The target is a proteophosphoglycan from Fulvimarina pelagi: MMNDTNRTDSAGLAALAARAEGASATGAPVERWNPPYCGKIDMRIARDGRWFYQGSPIERPSLVRLFASVLKVEGDGETYLVTPVEKLIITVEDAHFIAVEVARHLEGEEPALTFRTNIGDLVTAGPDHAIELPDVLDDAFTPYLLVRAGLRAKLSRPVAMEVAEWLEKDADGIFLRSGGVRFAGPKGGLADE

The starting binder is a nanobody, numbered sequentially along its chain: QVQLQESGGGLVQPGGSLRLSCTASESNFYLYLMGWYRQISGKERELVARIYTENDSTDYSDSVKGRFTITRDNTKNTVYLQMNSLKRGDTAVYYCNALIDYRDKVTRIWGQGTQVTVSS

Computed backbone of the complex, before any changes:
Amino acid sequence: MMNDTNRTDSAGLAALAARAEGASATGAPVERWNPPYCGKIDMRIARDGRWFYQGSPIERPSLVRLFASVLKVEGDGETYLVTPVEKLIITVEDAHFIAVEVARHLEGEEPALTFRTNIGDLVTAGPDHAIELPDVLDDAFTPYLLVRAGLRAKLSRPVAMEVAEWLEKDADGIFLRSGGVRFAGPKGGLADE
Amino acid sequence: QVQLQESGGGLVQPGGSLRLSCTASESNFYLYLMGWYRQISGKERELVARIYTENDSTDYSDSVKGRFTITRDNTKNTVYLQMNSLKRGDTAVYYCNALIDYRDKVTRIWGQGTQVTVSS
């Protein structure tokens, strides 16, 4: 049991989870904490939204949701796990989340698009949650949705295709309406225009 | 709902020993760690010892290293704290603590506490 071998796997992850649970249980916004920087850890959010710690997948969804609840992007562009006593840089390969479902509904005559993320958040594109609708790159239309405070969800390909069906066009260009906001669409349109 | 039940507290003379135990009431959860905190009268609750279930590695506060030993029975979701060479400054309420995944949520749970009194 007691030996000189360094803990690098699940024991270290459990210790981090204990600190994150303490932070999450307060209900306080992560934005209010300014703890000391304690270095970078080998935690990675992959391009497909899976989470890894020291090369091993974090398989429990509840643990992923816990860590996601204490993410913060700071002015240096880095993503931190934040607790009351420390902040730690993690690696994010693309976006923090993946939008895996979308539903369109009407509030009066105005459309609203509500997305579900891979960790279960529901987010409606609108004044508080902007959606980026970039030009096609490498034959892919890949929008990004602001979830909170610099944290973004990449739209999965099926969800991006659904959003593409709701793009509108007028004399000023291509756009998407949601939540009372008009979001500028891809300037060159989609590949099949 | 998961509950922690502590036992083994009591009155002991300086230099004596006690063994605390703590058992979780259910088994339908995943256990990340178990351990002991204590609250000395007039002070905030502080870590004493904890054990991680994946590899049985341990953490101890500096004040108890070499005197206290935490162990686990992984078949019963039970943790033990062997307290040797007890000092008057060890007098406190000792609380069992666990971090678990219960009903798809990571949750910290606490026992009700057991009194340890070191007095001649």

All structures and binding effects described here were predicted by computation, not measured.

## Variant 1: N55D/T107S

In the starting nanobody, N55 in CDR2 only grazed target A11, and T107 in CDR3 only grazed target E21. With both mutated, predicted binding was stronger, and this variant became the parent, the design on which later mutations were built.

D55 lay against target loop residue T8 and hydrogen-bonded to it, including to its backbone, while S107 stayed peripheral. Binder Y52 also gained contact with target R7, and binder D59 formed a salt bridge to it. The contacts point to D55, a good hydrogen-bond acceptor, but neither mutation was tested alone.

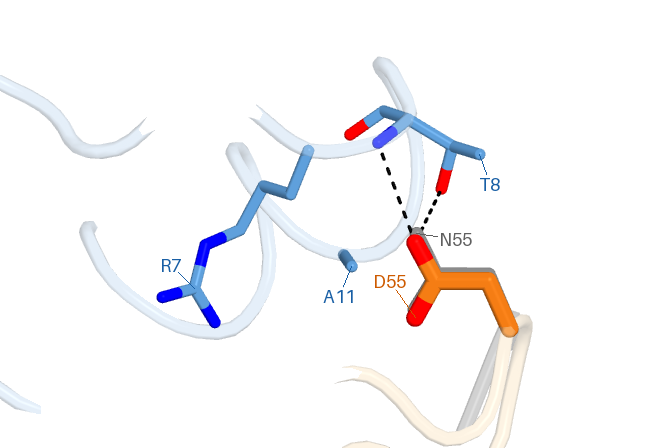
N55D near target R7, T8 and A11, with the old side chain gray, the new one orange and target residues blue. Only one of the repeated predictions is pictured each time, with dashes for its possible hydrogen bonds; some don't hold up in repeat predictions, and the text doesn't count them.

## Variant 2: Y52R

Y52 in CDR2 rested against target R7 and the helical alanines A11, A14 and A15. Arginine here was far inferior by the score, so the parent was kept.

R52 merely brushed target D9, S10 and A15. Binder L33 gained contact with target A14, but D55 lost its hold on target T8. A flexible, charged side chain is probably a poor cover for the alanines' methyl groups.

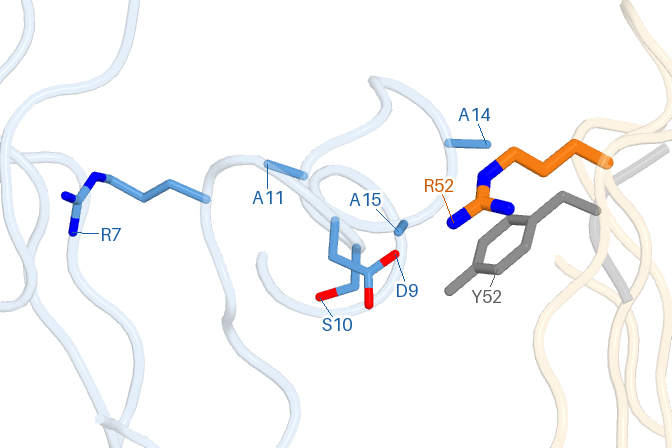
Y52R with target R7, D9, S10, A11, A14 and A15.

## Variant 3: Y30H

Y30 in CDR1 leaned against R60 in a target loop. Histidine left predicted binding essentially unchanged and was not adopted.

H30 kept the contact and added a hydrogen bond to R60. Either ring seems able to partner this arginine, and the extra bond brought no evident gain.

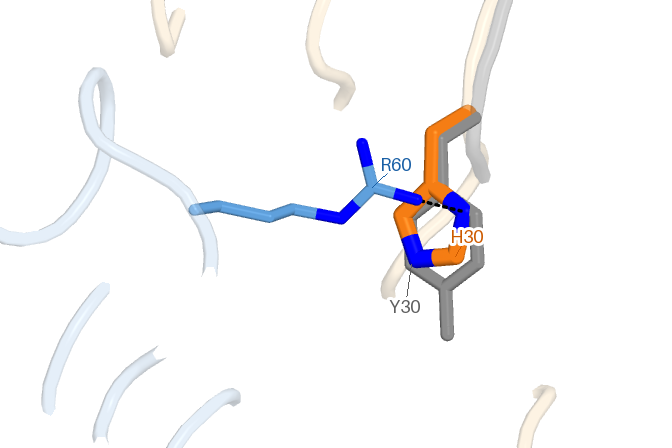
Y30H beside target R60.

## Variant 4: S57I/L99I

S57 in CDR2 hydrogen-bonded to target R7, and L99 in CDR3 sat against the target helix at A17, A18 and E21. The modelled interface deteriorated sharply, and both mutations were discarded.

The nanobody could no longer be placed reliably. Isoleucine lacks serine's hydroxyl and branches closer to the backbone than leucine, so either change could have been responsible.

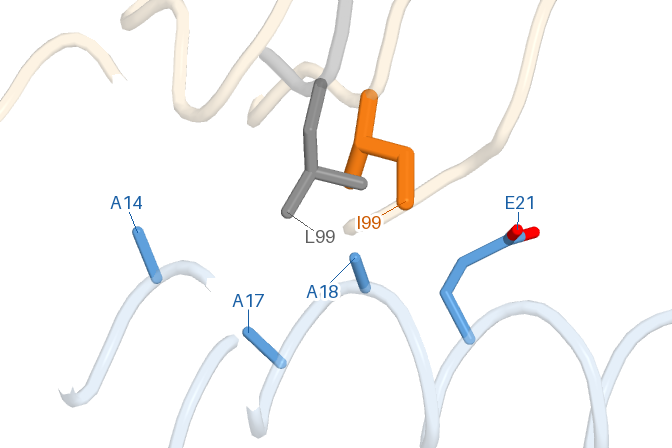
L99I with target A14, A17, A18 and E21.

## Variant 5: Y52F

This mutation removed the hydroxyl from the CDR2 tyrosine covering target R7, A11, A14 and A15. It was expected to enhance affinity and was carried forward in the new parent.

F52 touched the same four residues, so the contacts alone do not explain the gain. Plausibly the ring did the useful work, and a polar hydroxyl was a burden beside a largely nonpolar patch.

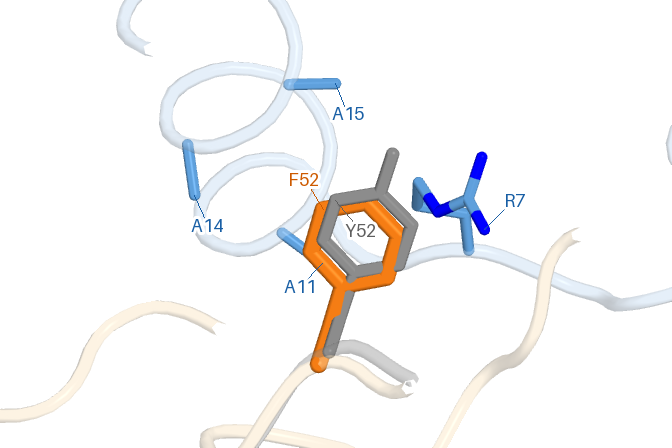
Y52F against target R7, A11, A14 and A15.

## Variant 6: R108Q

R108 in CDR3 formed a salt bridge with target E21 and hydrogen-bonded to the backbone of target A18, while its own backbone bonded to E21. Glutamine was computed to be favorable and joined the parent.

Q108 kept both backbone-mediated bonds and replaced the salt bridge with a hydrogen bond and close packing against E21. The shorter, neutral amide may fit this part of the helix better. Salt bridges exposed to water often contribute less than their charges suggest.

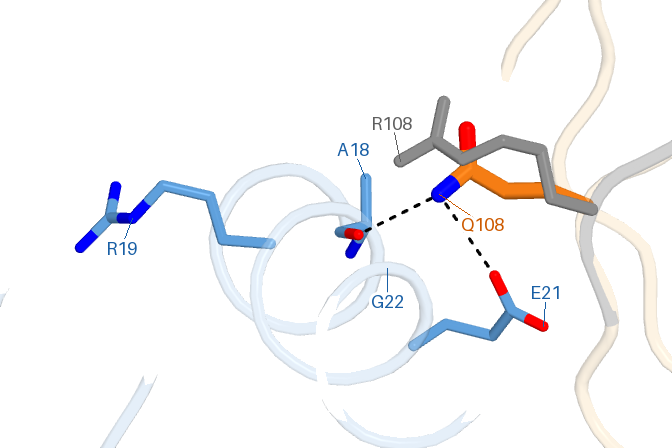
R108Q near target A18, R19, E21 and G22.

## Variant 7: D59Y

D59 in CDR2 made a salt bridge with target R7. With tyrosine in its place, predicted binding was weaker, and the aspartate stayed.

Y59 settled against target D9 instead. Three other binder contacts vanished: Y32 with target A14, F52 with A11, and E54 with S10. The charge pair may have helped hold the target's N-terminal segment against the nanobody.

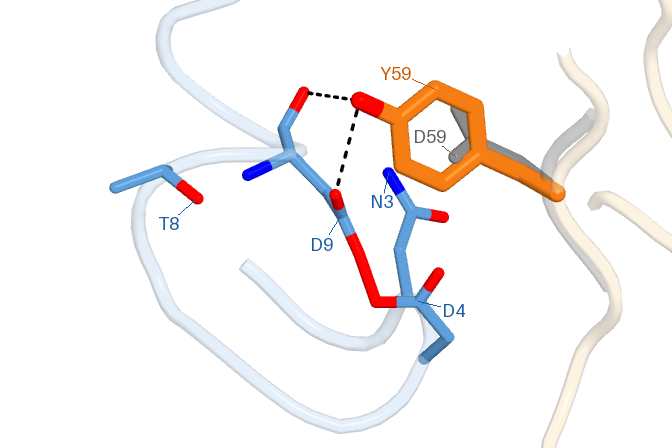
D59Y near target N3, D4, T8 and D9, with the old binder laid onto the new pose.

## Variant 8: T58V

T58 in CDR2 hydrogen-bonded to target R7 through its backbone. Valine was about level with the parent by the score and was not retained.

V58 made only marginal contact with R7. Valine has nearly the shape of threonine, and the result suggests that neither the hydroxyl nor that backbone bond was essential.

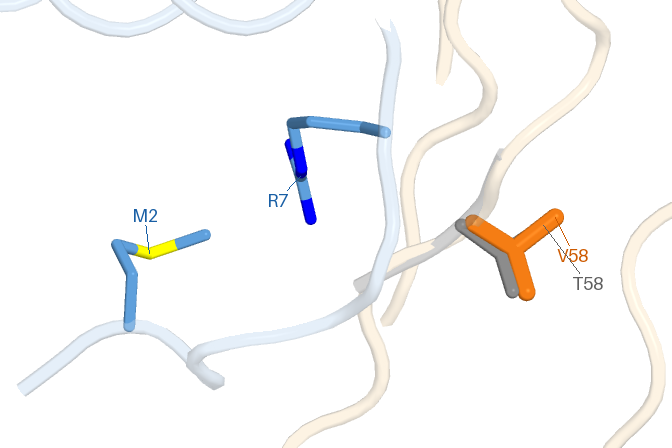
T58V with target M2 and R7.

## Variant 9: F52S

The parent's F52 spanned target R7, A11, A14 and A15. Shrinking it to serine was expected to reduce affinity, so phenylalanine remained.

S52 found no consistent partner. Binder Y32 and E54 also lost contact with target A14 and S10, respectively, and D55 lost its bond to the target T8 backbone. Alanines protrude very little, so the binder probably has to supply the bulk here.

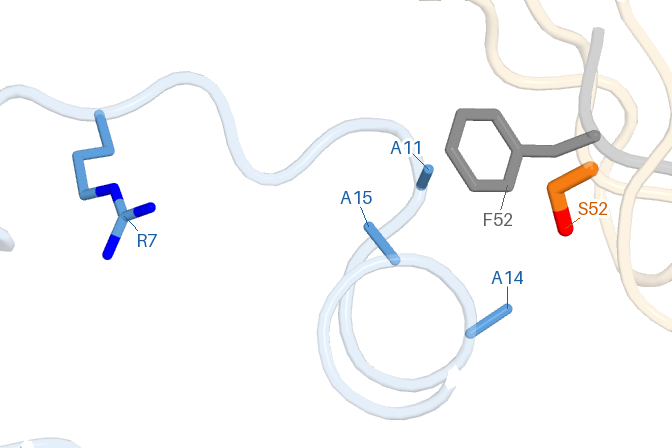
F52S facing target R7, A11, A14 and A15.

## Variant 10: D104P

D104 in CDR3 held the target's helical R65 through both a salt bridge and a backbone hydrogen bond. Proline was computed to be highly unfavorable and was dropped.

The backbone bond survived, but the salt bridge was gone, and binder D55 partly released target T8. Losing the negative charge is a likely cause, although proline's rigidity may also have strained the loop.

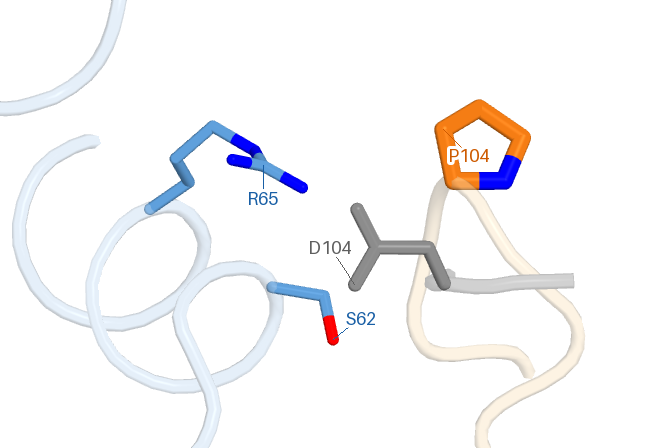
D104P near target S62 and R65.

## Variant 11: Y30K/L99I

Y30 in CDR1 lay along target R60, while L99 in CDR3 met target A17, A18 and E21. The double mutant was far inferior by the score, leaving the parent in place.

No dependable binding pose emerged. Both variants containing L99I had ended this way, which casts suspicion on isoleucine, but each also carried a second mutation.

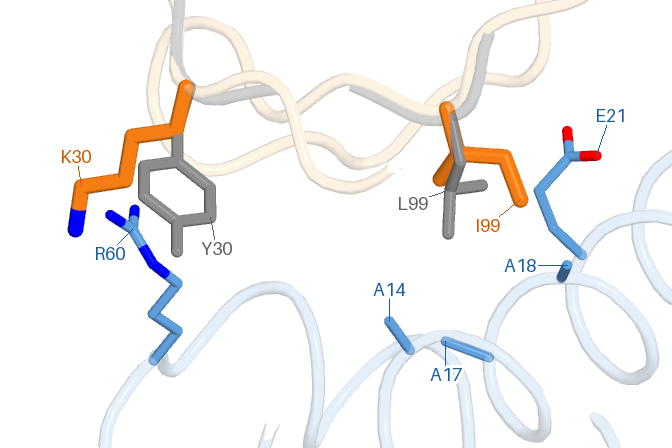
Y30K/L99I laid onto the parent's pose, with target A14, A17, A18, E21 and R60.

## Variant 12: Y30K

Here lysine replaced the CDR1 tyrosine next to target R60 while L99 was left alone. Predicted binding was much weaker, and the mutation was rejected.

K30 still touched R60, but binder F52 lost target R7 and D55 lost its hydrogen bonds to target T8. A positive charge beside arginine may have unsettled the wider interface. Y30K was thus damaging by itself, so the previous result cannot be pinned on L99I.

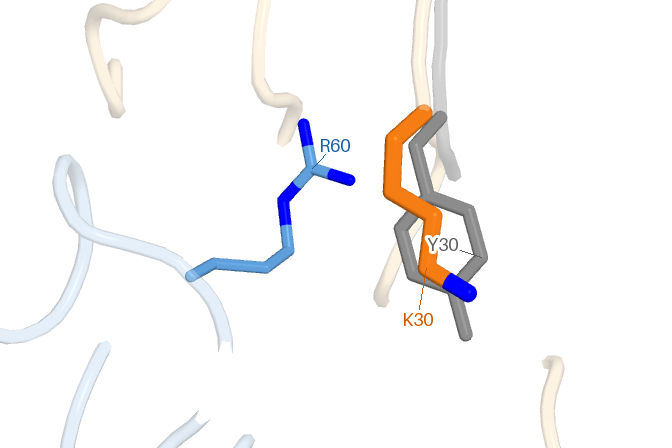
Y30K next to target R60.

## Variant 13: S57Y/L99F

Aromatic rings replaced CDR2's S57, which hydrogen-bonded to target R7, and CDR3's L99, which contacted target A17, A18 and E21. The modelled interface deteriorated, and neither mutation was kept.

Y57 lay against target N6, R7 and A11, and F99 added target L63 to the leucine's partners. However, binder F52 and D59 lost their interactions with R7, and D55 lost its bond to the target T8 backbone. The added bulk may have displaced more useful contacts, though the two mutations' effects cannot be separated.

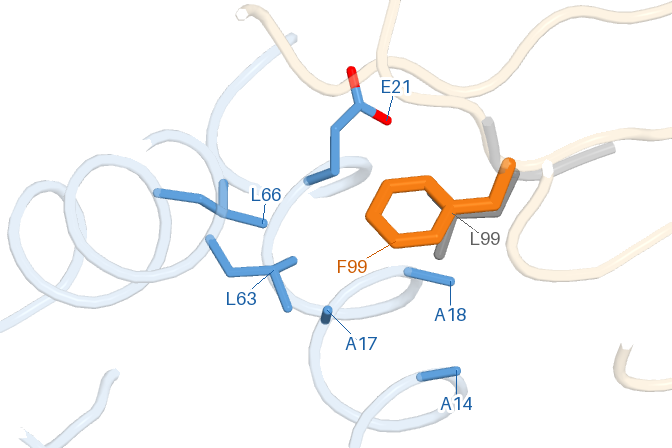
L99F among target A14, A17, A18, E21, L63 and L66.

## Variant 14: D59A

This mutation trimmed away the CDR2 carboxylate that paired with target R7. It was computed to be unfavorable, and the parent stood.

A59 only skimmed target D4, and binder Y32 lost contact with target L63. Since both a small and a large uncharged replacement fared worse, the salt bridge probably mattered more than side-chain size.

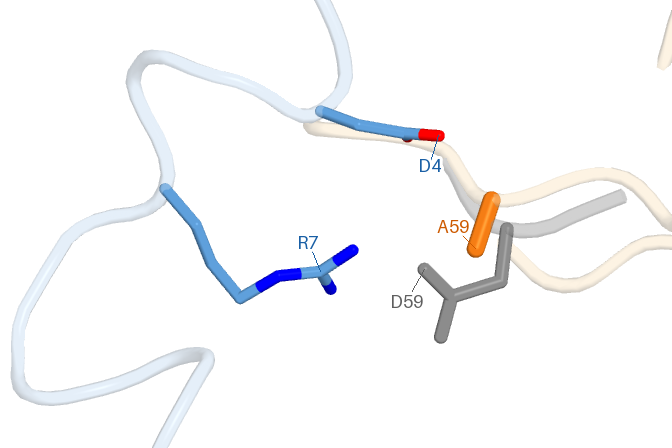
D59A with target D4 and R7.

## Variant 15: Y30R

Arginine took the place of the CDR1 ring resting on target R60. The change was expected to reduce affinity greatly and was not carried forward.

R30 brought its positive charge close to that of R60, and binder Y32 lost contact with target A14 and R60. Repulsion would fit the whole series at this position: lysine and arginine were costly, whereas tyrosine and the mostly neutral histidine were tolerated.

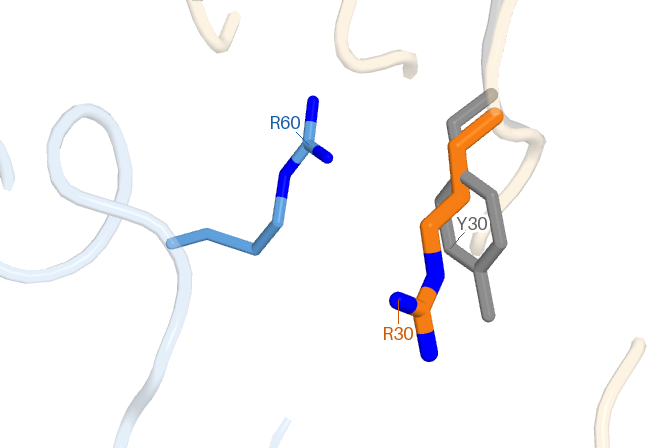
Y30R alongside target R60.

## Variant 16: D101Y

D101 in CDR3 formed a salt bridge with target R60 and a hydrogen bond with target S62. Tyrosine made predicted binding far weaker, so aspartate was retained.

The prediction gave no trustworthy arrangement of the complex. A compact carboxylate can serve both partners at once, whereas tyrosine lacks the charge and may be too large for the site.

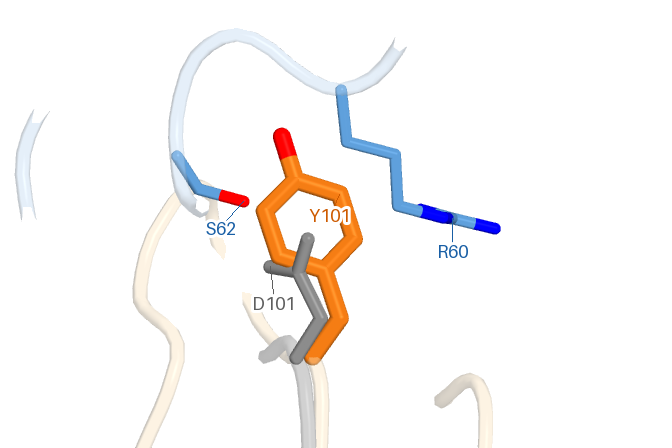
D101Y laid onto the parent's pose, near target R60 and S62.

## Variant 17: F52P

Proline replaced the CDR2 phenylalanine that covered target R7, A11, A14 and A15. The variant was inferior by the score and was set aside.

The nanobody shifted, leaving P52 in faint contact with A14 and bringing binder R50 near the like-charged target R19. The same supporting contacts of binder Y32, E54 and D55 were lost as with serine. Nonpolar character without a broad ring appears insufficient, and proline may also have distorted the backbone.

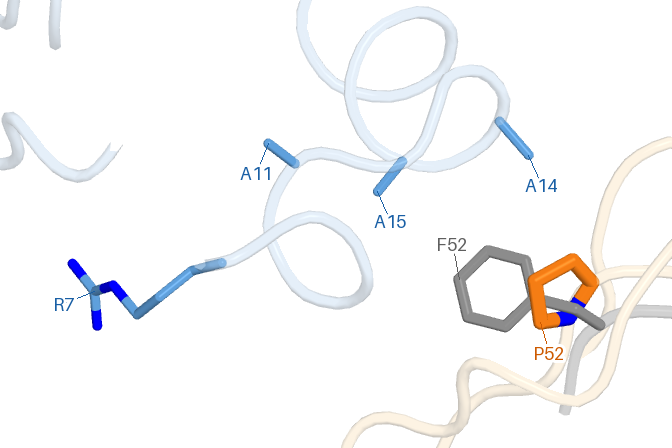
F52P with target R7, A11, A14 and A15.

## Variant 18: E54N

E54 in CDR2 nestled against S10 in the target helix. With asparagine, the modelled interface deteriorated severely, and the parent was kept.

No reliable pose was found. Asparagine is shorter and uncharged, but the one modest contact made by E54 does not explain so large an effect.

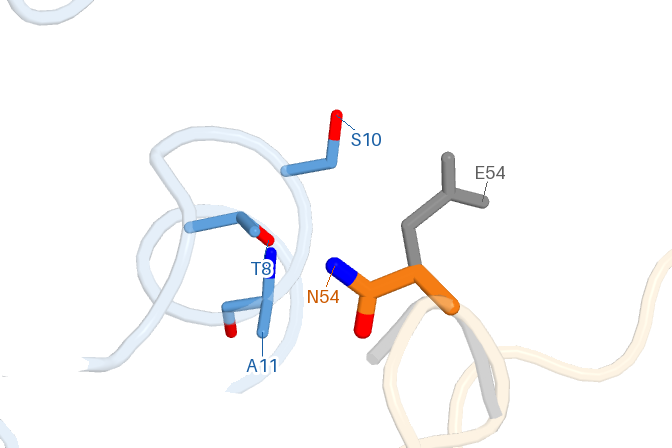
E54N laid onto the parent's pose, near target T8, S10 and A11.

## What this target favors

The best design was variant 6, carrying Y52F/N55D/T107S/R108Q. It was far superior to the starting nanobody by the score, and its interface was predicted with confidence.

Its sequence is: QVQLQESGGGLVQPGGSLRLSCTASESNFYLYLMGWYRQISGKERELVARIFTEDDSTDYSDSVKGRFTITRDNTKNTVYLQMNSLKRGDTAVYYCNALIDYRDKVSQIWGQGTQVTVSS

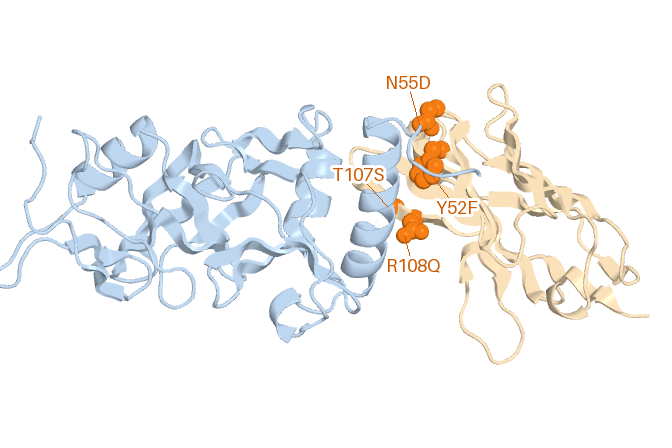
The final complex, with the target pale blue, the binder pale orange and side chains that differ from the start shown as orange spheres.

The predictions favor acidic partners for three target arginines: binder D59 for R7, D101 for R60 and D104 for R65. Every replacement of these aspartates weakened predicted binding. Beside target R60, binder position 30 suits tyrosine or histidine, and lysine and arginine are best avoided.

The target's alanine-rich helix calls for nonpolar cover. At binder position 52, over A11, A14 and A15, the predictions favor an aromatic ring, with phenylalanine ahead of tyrosine and both ahead of serine, proline or arginine. At position 108, near target A18 and E21, they prefer neutral, hydrogen-bonding glutamine to arginine.

In CDR2, they support keeping E54 and the hydrogen bonds from D55 to target T8, which were lost in several inferior variants, while position 58 tolerates threonine or valine. Binder S57 and L99 are the cautious choices, although their replacements were only tried in double mutants. Binder Y32 and V106, which both contact target L63, were never varied. Overall, the predictions favor preserving this network over adding bulk or contacts for their own sake.